# Tuning a nanobody against a bacterial Nudix hydrolase domain

The target was a bacterial Nudix hydrolase domain-containing protein.

Target sequence: MSRENWRNLIHKNKTYLPAFRYCPLCGTQLTYTKTFPPRPKCENCGFIQYVNPTVGVAVIILQNNKILLGKRCKEPFKDHWCIPCGHVEWGEDVREAAKREFKEETGLEVEIEKVFDVHSNFHHPLKLTVGIWFWGRIVGGKLQAGDDLSEVDFFDIYNLPQPMAFPTDIIVIENIKNRRGEGCHEDAFSRRVGG

Starting nanobody, numbered sequentially along the chain: QVQLVESGGGLVQAGGSLRLSCAASGSISRISVMGWYRQAPGKQRELVATISSRGKTIYADSVKGRFTISRDNAKNTVYLQMNSLKPEDTAVYYCRHAQQVGSLILTYWGQGTQVTVSS

Predicted structure:
């Protein structure tokens, strides 16, 4: 990657590298590699800092054109609505992470089905993530906000609550609406009677 | 996993010498720093000396000119030659191994070896 291309990418996405100043192995002040992206490098011991996005997982529950959303109780985006989501932990399978996070946040037990969408999240300049949005199916539990959410409820995908926290959730919901408008190829979740 | 085996401590008269060794075994990374920290009774653990896998060294000011750290990369062993020992050098000396594996930073500590310098 060229320096000019990398600078254009960083400017477009309004982010920057959250770099260490000092080597975590030996304490020497870090320099940078001459490659792009530039990486913090220790000239004393050879340490190189790799900064990669984390992985987030979200579960779409869609019933009668209503999507399950949660209201955030913490910054960033406190009091904004989102598709319930969380991070994959080290050593954790992505579908197990999705079940765990969804139960913690909504009280619901879900089966994780196919991947609906994958997006890069650039809404926080220091916390880049790759998000995976799964279709989900409720199999148990009781709807109750928990963990980082203060409220959970179903909302019409054609009349979303305001404000919404994440641009990528809006894109995902638009993609749901567009596929229904394109002749309504399989929407497995519209056939579920639950409840 | 990395295991550390320390040796070489003991009792010595002021002005004497001791040599500590620390052998690392297991999954050793190319990017590593090994060294010695010490803790006297009632005090915080402090740096003594470190050496990187590239042979570069760092010493605490209190030991410069008296202590020499060296490394045998083939044996993954570090040595601390302690000369002109003073009663103030009395402490438990802990071997530390820190390494980078991919994006992970892993740190291991030895069990400690007592060095006692009598006046």
């Amino acid at each position: 990657m060229s320096r000019e291309n990398w600078r254009n990418l960083i400017h477009k996405n309004k982010t920057y590298l959250p770099a260490f100043r000092y080597c975590p192995l030996c304490g020497t002040q870090l320099t940078y590699t001459k490659t792009f992206p530039p990486r913090p490098k220790c000239e004393n011991c050879g340490f190189i800092q790799y900064v990669n996005p984390t992985v987030g997982v979200a579960v779409i529950i869609l019933q009668n054109n209503k999507i399950l959303l949660g209201k955030r109780c913490k910054e960033p985006f406190k009091d904004h609505w989102c598709i319930p989501c969380g991070h994959v932990e080290w050593g954790e399978d992505v579908r197990e992470a999705a079940k765990r996070e969804f139960k913690e946040e909504t009280g619901l037990e879900v089966e994780i089905e196919k991947v609906f969408d994958v997006h890069s999240n650039f809404h926080h300049p220091l916390k880049l993530t790759v998000g995976i949005w799964f279709w989900g199916r409720i199999v148990g539990g009781k709807l109750q906000a928990g963990d980082d959410l203060s409220e959970v409820d179903f909302f019409d995908i054609y009349n979303l609550p305001q404000p919404m926290a994440f641009p990528t959730d809006i894109i995902v919901i638009e993609n749901i609406k567009n596929r229904r408008g394109e002749g309504c190829h399989e929407d497995a979740f519209s056939r579920r009677v639950g409840g | 996993q990395v295991q550390l085996v320390e040796s070489g401590g003991g009792l010595v008269q002021a002005g004497g010498s001791l040599r500590l060794s620390c052998a690392a075994s297991g999954s050793i990374s190319r990017i590593s720093v090994m060294g010695w920290y010490r803790q006297a009774p009632g005090k915080q653990r402090e740096l003594v000396a470190t050496i990187s896998s590239r042979g570069k060294t760092i010493y605490a000011d209190s030991v410069k000119g008296r202590f020499t750290i060296s490394r045998d990369n083939a044996k993954n062993t570090v040595y601390l030659q302690m000369n002109s020992l003073k009663p103030e050098d009395t402490a438990v000396y802990y071997c530390r191994h820190a390494q980078q594996v991919g994006s992970l930073i892993l740190t291991y500590w030895g069990q400690g070896t007592q060095v006692t310098v009598s006046s």

Nothing was measured in a lab: every structure was predicted, and every outcome was judged from the computed interface.

## CDR3 and the contacts around target residues 43–50

Step 1 was L106->F in CDR3, where the leucine had no consistent contact with the target. The variant outperformed the start in silico and became the reference, the best design so far. F106 made no lasting contact either, but binder I105 replaced A98 against target L25, so the benefit may have come indirectly from a shift in CDR3.

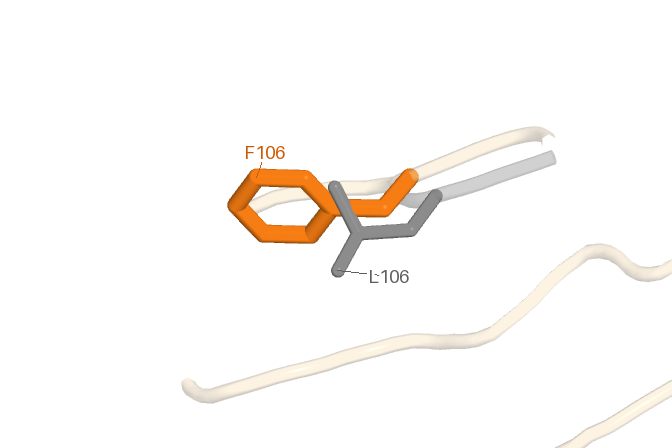
L106->F, with the old side chain gray and the new one orange; target residues, blue in other close-ups, are too distant to appear. The close-ups each come from a single predicted structure, whose polar contacts are dashed; the text follows the consensus of the predictions, so the two can differ.

Step 2 combined R54->F and Q100->F. R54 had hydrogen-bonded to the backbone of target E43 and rested on C45, while Q100 had lain against target F47 and bonded to the I48 backbone. The pair was predicted to be severely damaging and was dropped. F54 covered target N44, C45 and G46, F100 met target F47, I48 and Y50, and binder I31 lost target F47. Phenylalanine side chains cannot form those hydrogen bonds, so lost bonding or added bulk may have hurt, though neither mutation was isolated.

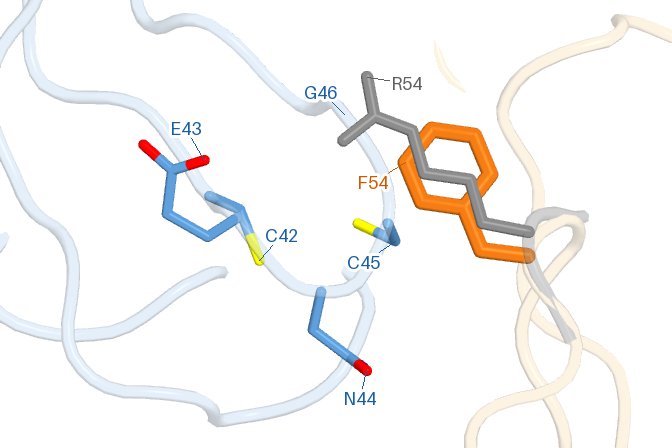
R54->F beside target C42 through G46.

Step 3 tried I31->L in CDR1, where isoleucine touched target G46 and F47. It was predicted to be tolerated, and the reference stayed. L31 kept only G46, and contacts gained and lost elsewhere may have cancelled out.

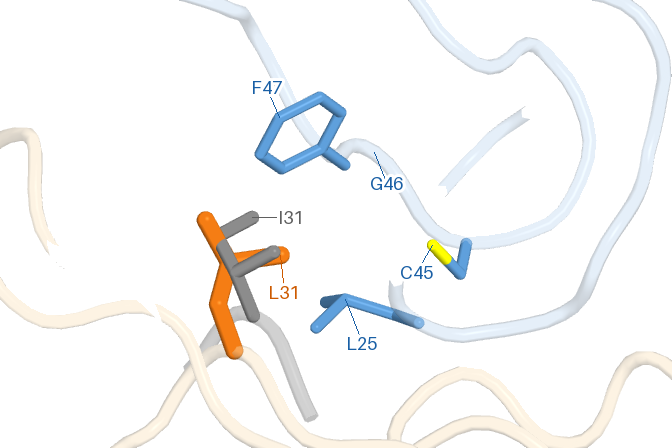
I31->L with target L25, C45, G46 and F47.

Step 4 paired R54->M with K56->N in CDR2. The arginine had engaged target E43 and C45, and the lysine had leaned on target N44. Predicted binding strengthened, and both mutations were carried forward. M54 stayed on C45 without the E43 bond, while N56 kept the N44 contact and added a hydrogen bond to its backbone. Among other shifts, binder R96 gained a bond to the target P24 backbone. A short amide probably suited this loop better than lysine, although the credit belonged to the pair.

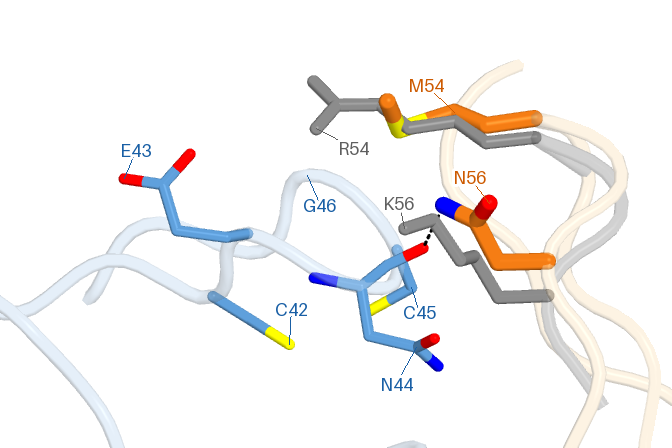
R54->M and K56->N beside target C42 through G46.

## Around target C45, L25 and Y50

Step 5 introduced S32->I and S53->E, replacing serines that only grazed target C45. The variant badly underperformed in silico and was discarded. It could not be placed reliably on the target, so its contacts offered no explanation. One or both larger side chains may have crowded the site.

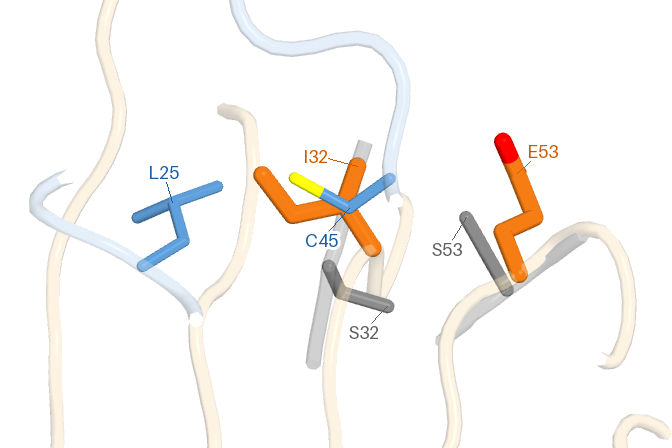
S32->I and S53->E, overlaid on the earlier design's pose, with target L25 and C45.

Step 6 made V33->P and S103->L. V33 had nestled against target L25, C26 and C45, and S103 against target Y50. Together they were predicted to weaken binding greatly, and neither was kept. No trustworthy binding arrangement emerged. Proline removes a backbone NH and restricts the chain, which could have disturbed a central position, but the leucine may also have contributed.

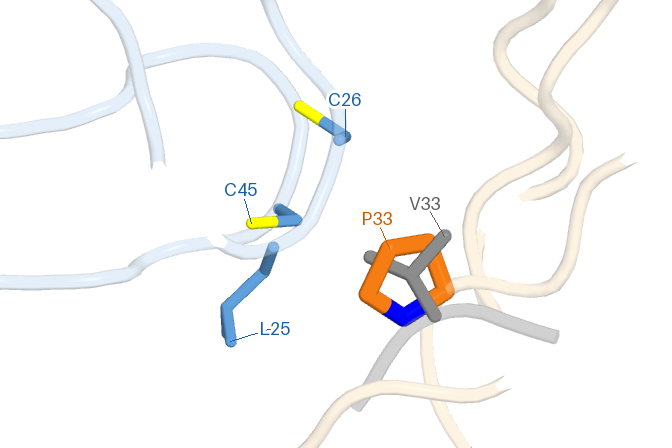
V33->P with target L25, C26 and C45.

Step 7 brought G102->W and I105->V into CDR3. The glycine had just brushed target Y50, and the isoleucine had sat on target P24 and F47. This combination was predicted to be advantageous and became the reference. W102 still only brushed Y50, whereas V105 retained both partners and added target L25. The smaller valine perhaps fitted this hydrophobic patch better, though replacing glycine could also have steadied the loop.

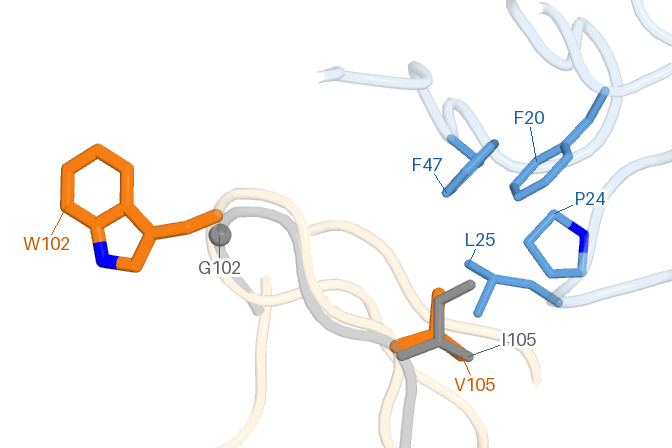
I105->V and G102->W, with target F20, P24, L25 and F47.

## CDR1 and CDR2 along target N44–G46

Step 8 was R30->S, at a position with no stable target contact. Predicted binding hardly moved, so R30 stayed. The serine found no partner either, which probably explained the indifference.

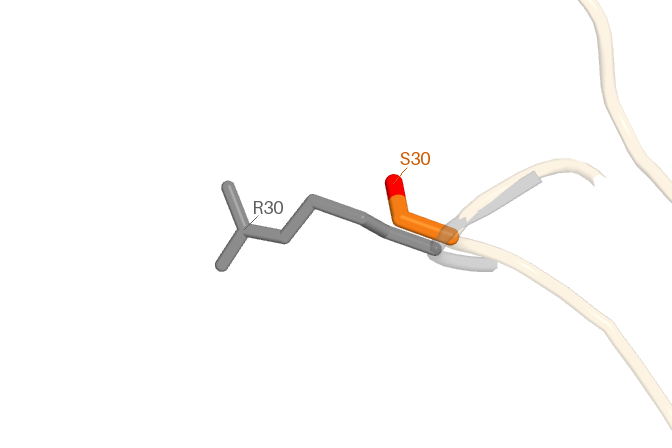
R30->S, with no target residue near enough to draw.

Step 9 tested I31->V, shortening a side chain that rested on target G46. The variant matched the reference in silico and was not adopted. Valine still reached G46, suggesting that this contact accepted several aliphatic shapes.

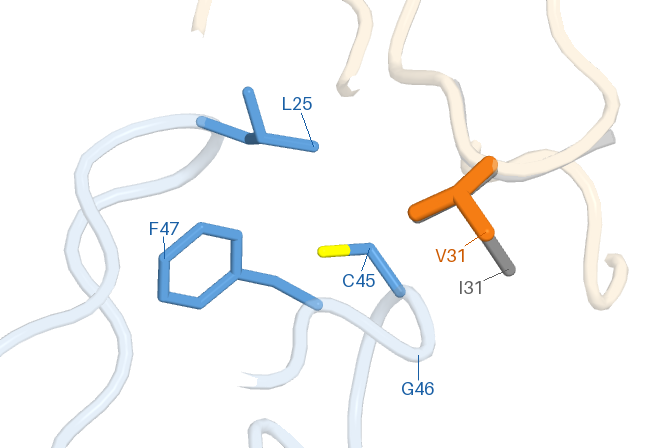
I31->V with target L25, C45, G46 and F47.

In step 10, T57->V replaced a threonine that skimmed target N44. The computed effect was neutral, leaving the reference in place. V57 had no persistent contact, so the original touch was probably worth little.

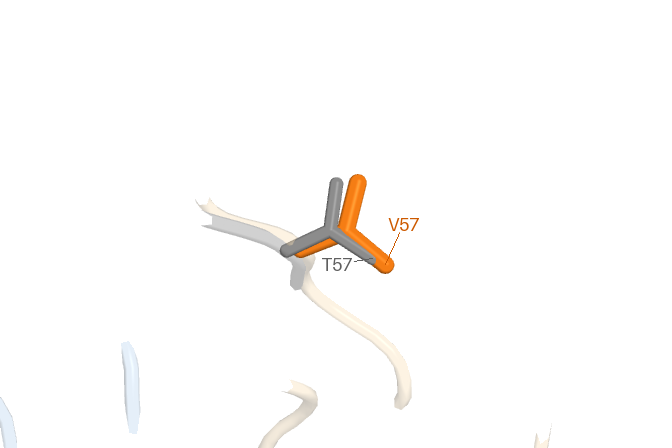
T57->V, with no target residue within drawing range.

Step 11 made S32->T at the fringe of target C45. It was predicted to be tolerated but was not retained. Threonine made the same glancing contact, so there was apparently room for an extra methyl group.

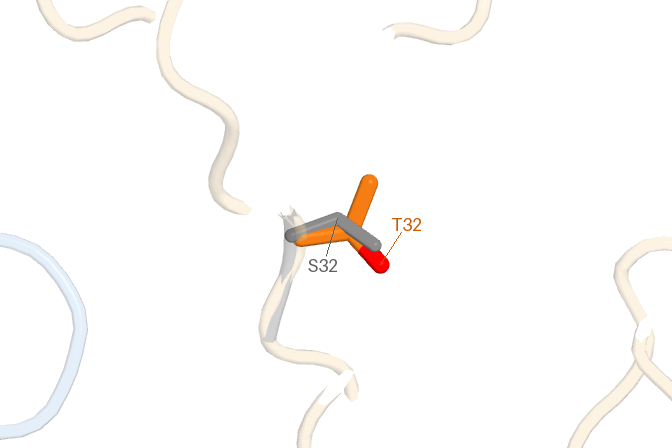
S32->T, with no target residue close enough to show.

Step 12 combined I31->V and V33->P. I31 had touched target G46, and V33 had met target L25, C26 and C45. The pair underperformed in silico and was set aside. P33 kept the same partners and V31 only grazed target C45, but binder M54 lost its packing on C45, as did binder N56 and I58 on target N44. Since I31->V alone had been neutral, proline was the likelier cause, perhaps by shifting how CDR2 met the target.

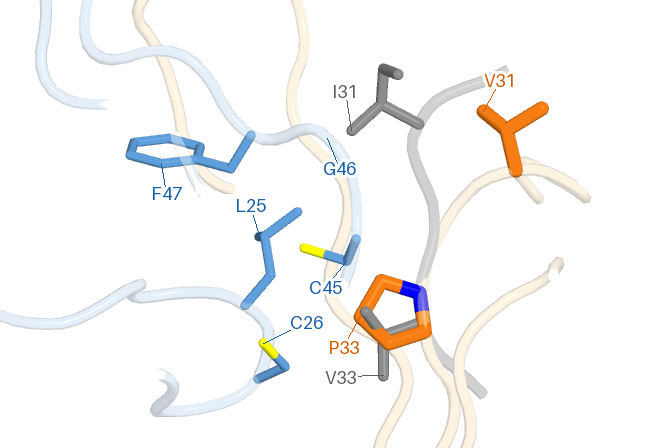
V33->P and I31->V with target L25, C26, C45, G46 and F47.

Step 13 tried S52->I with S103->H. S52 had hydrogen-bonded to the target N44 backbone and touched C45, while S103 had rested on target Y50. Modelled binding weakened sharply, and the reference stood. I52 kept C45 without the bond, and H103 stayed on Y50. Binder M54 came off C45, and binder N56 exchanged its backbone bond and packing on N44 for another hydrogen bond to that residue. A bulky nonpolar group at 52 plausibly disrupted this close polar fit, though the histidine was not tested separately.

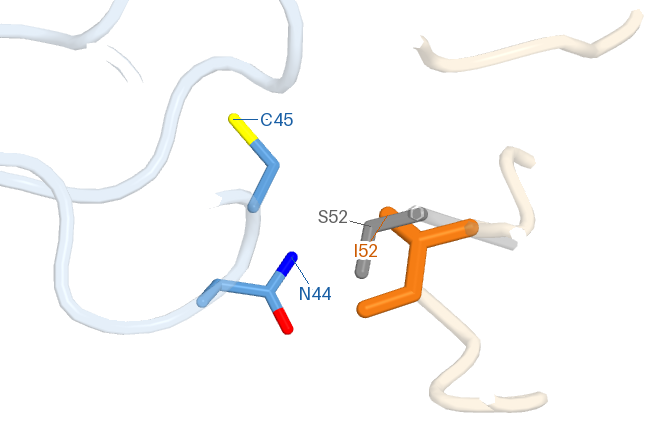
S52->I with target N44 and C45.

## Target residues 24–28 and W90

Step 14 made I58->K and L104->S, whose original side chains lay against target N44 and W90, respectively. The pair was predicted to be tolerated and was not carried forward. K58 hydrogen-bonded to target T28 and the C26 backbone, while S104 scarcely reached W90. The new bonds may have offset lost hydrophobic contact, or both changes may have mattered little.

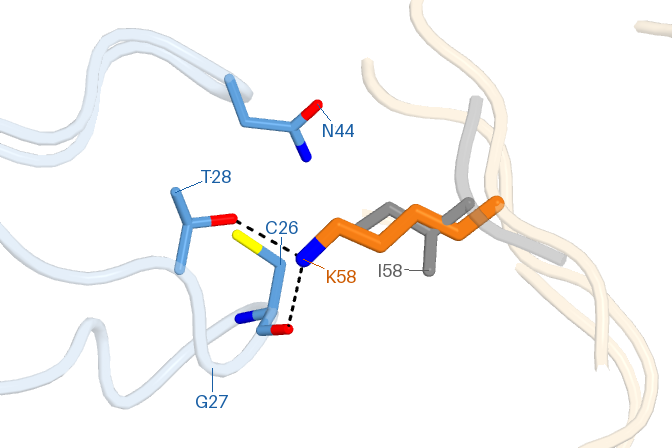
I58->K with target C26, G27, T28 and N44.

Step 15 coupled A98->I with L104->S, at residues touching target L25 and W90, respectively. In silico the variant ran level with the reference, which was kept. I98 remained on L25, and S104 again made only faint contact with W90. Binder R96 lost its bond to the L25 backbone, while binder I58 and V105 left target N44 and F47. The contacts did not explain why these losses cost so little.

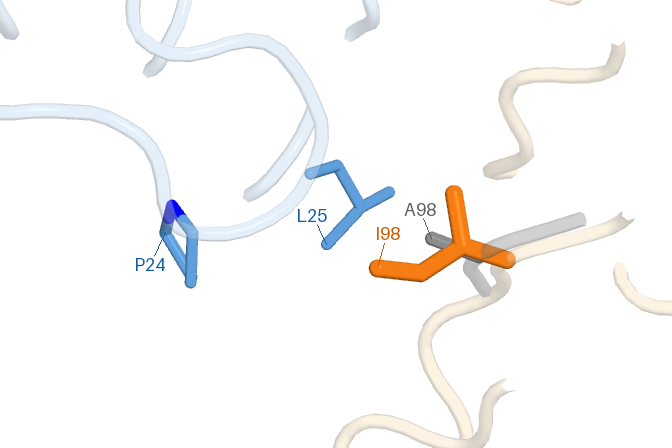
A98->I with target P24 and L25.

## The whole interface

The best design was the reference from step 7, carrying R54->M, K56->N, G102->W, I105->V and L106->F. It far outperformed the start in silico, and its interface was predicted with confidence.

Final sequence: QVQLVESGGGLVQAGGSLRLSCAASGSISRISVMGWYRQAPGKQRELVATISSMGNTIYADSVKGRFTISRDNAKNTVYLQMNSLKPEDTAVYYCRHAQQVWSLVFTYWGQGTQVTVSS

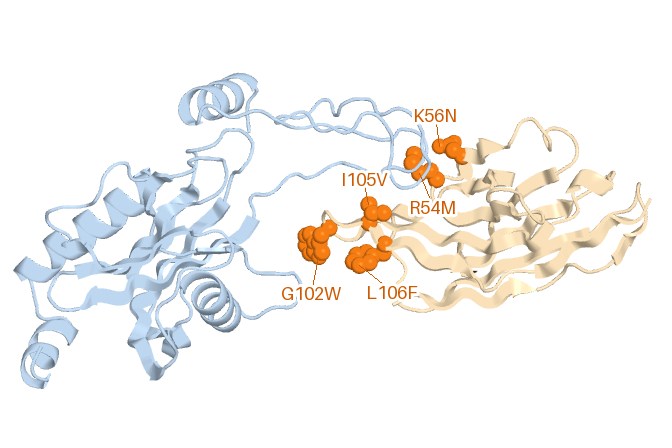
The final complex, with the target pale blue, the binder pale orange and the side chains that differ from the start as orange spheres.

The predictions favored a binder that combined hydrogen bonds to the target's loop backbones with compact hydrophobic packing. Small polar S52 and N56 bonded to target N44, while the longer Q100 and R96 reached the backbones of target I48 and L25. Around those bonds, aliphatic residues fitted well: V33 on target L25, C26 and C45, V105 on target P24, L25 and F47, and isoleucine, leucine or valine at 31 on target G46. Flexible M54 covered target C45. Aromatics at binder 102 and 106 accompanied gains despite little direct contact, and binder positions 30, 57, 58, 98 and 104 accepted the substitutions tried.

The predictions disfavored variants with proline at binder 33, phenylalanines at both 54 and 100, or bulky replacements for the serine pairs 32/53 and 52/103. All of those were double mutants, so the warnings applied most firmly to the combinations tested.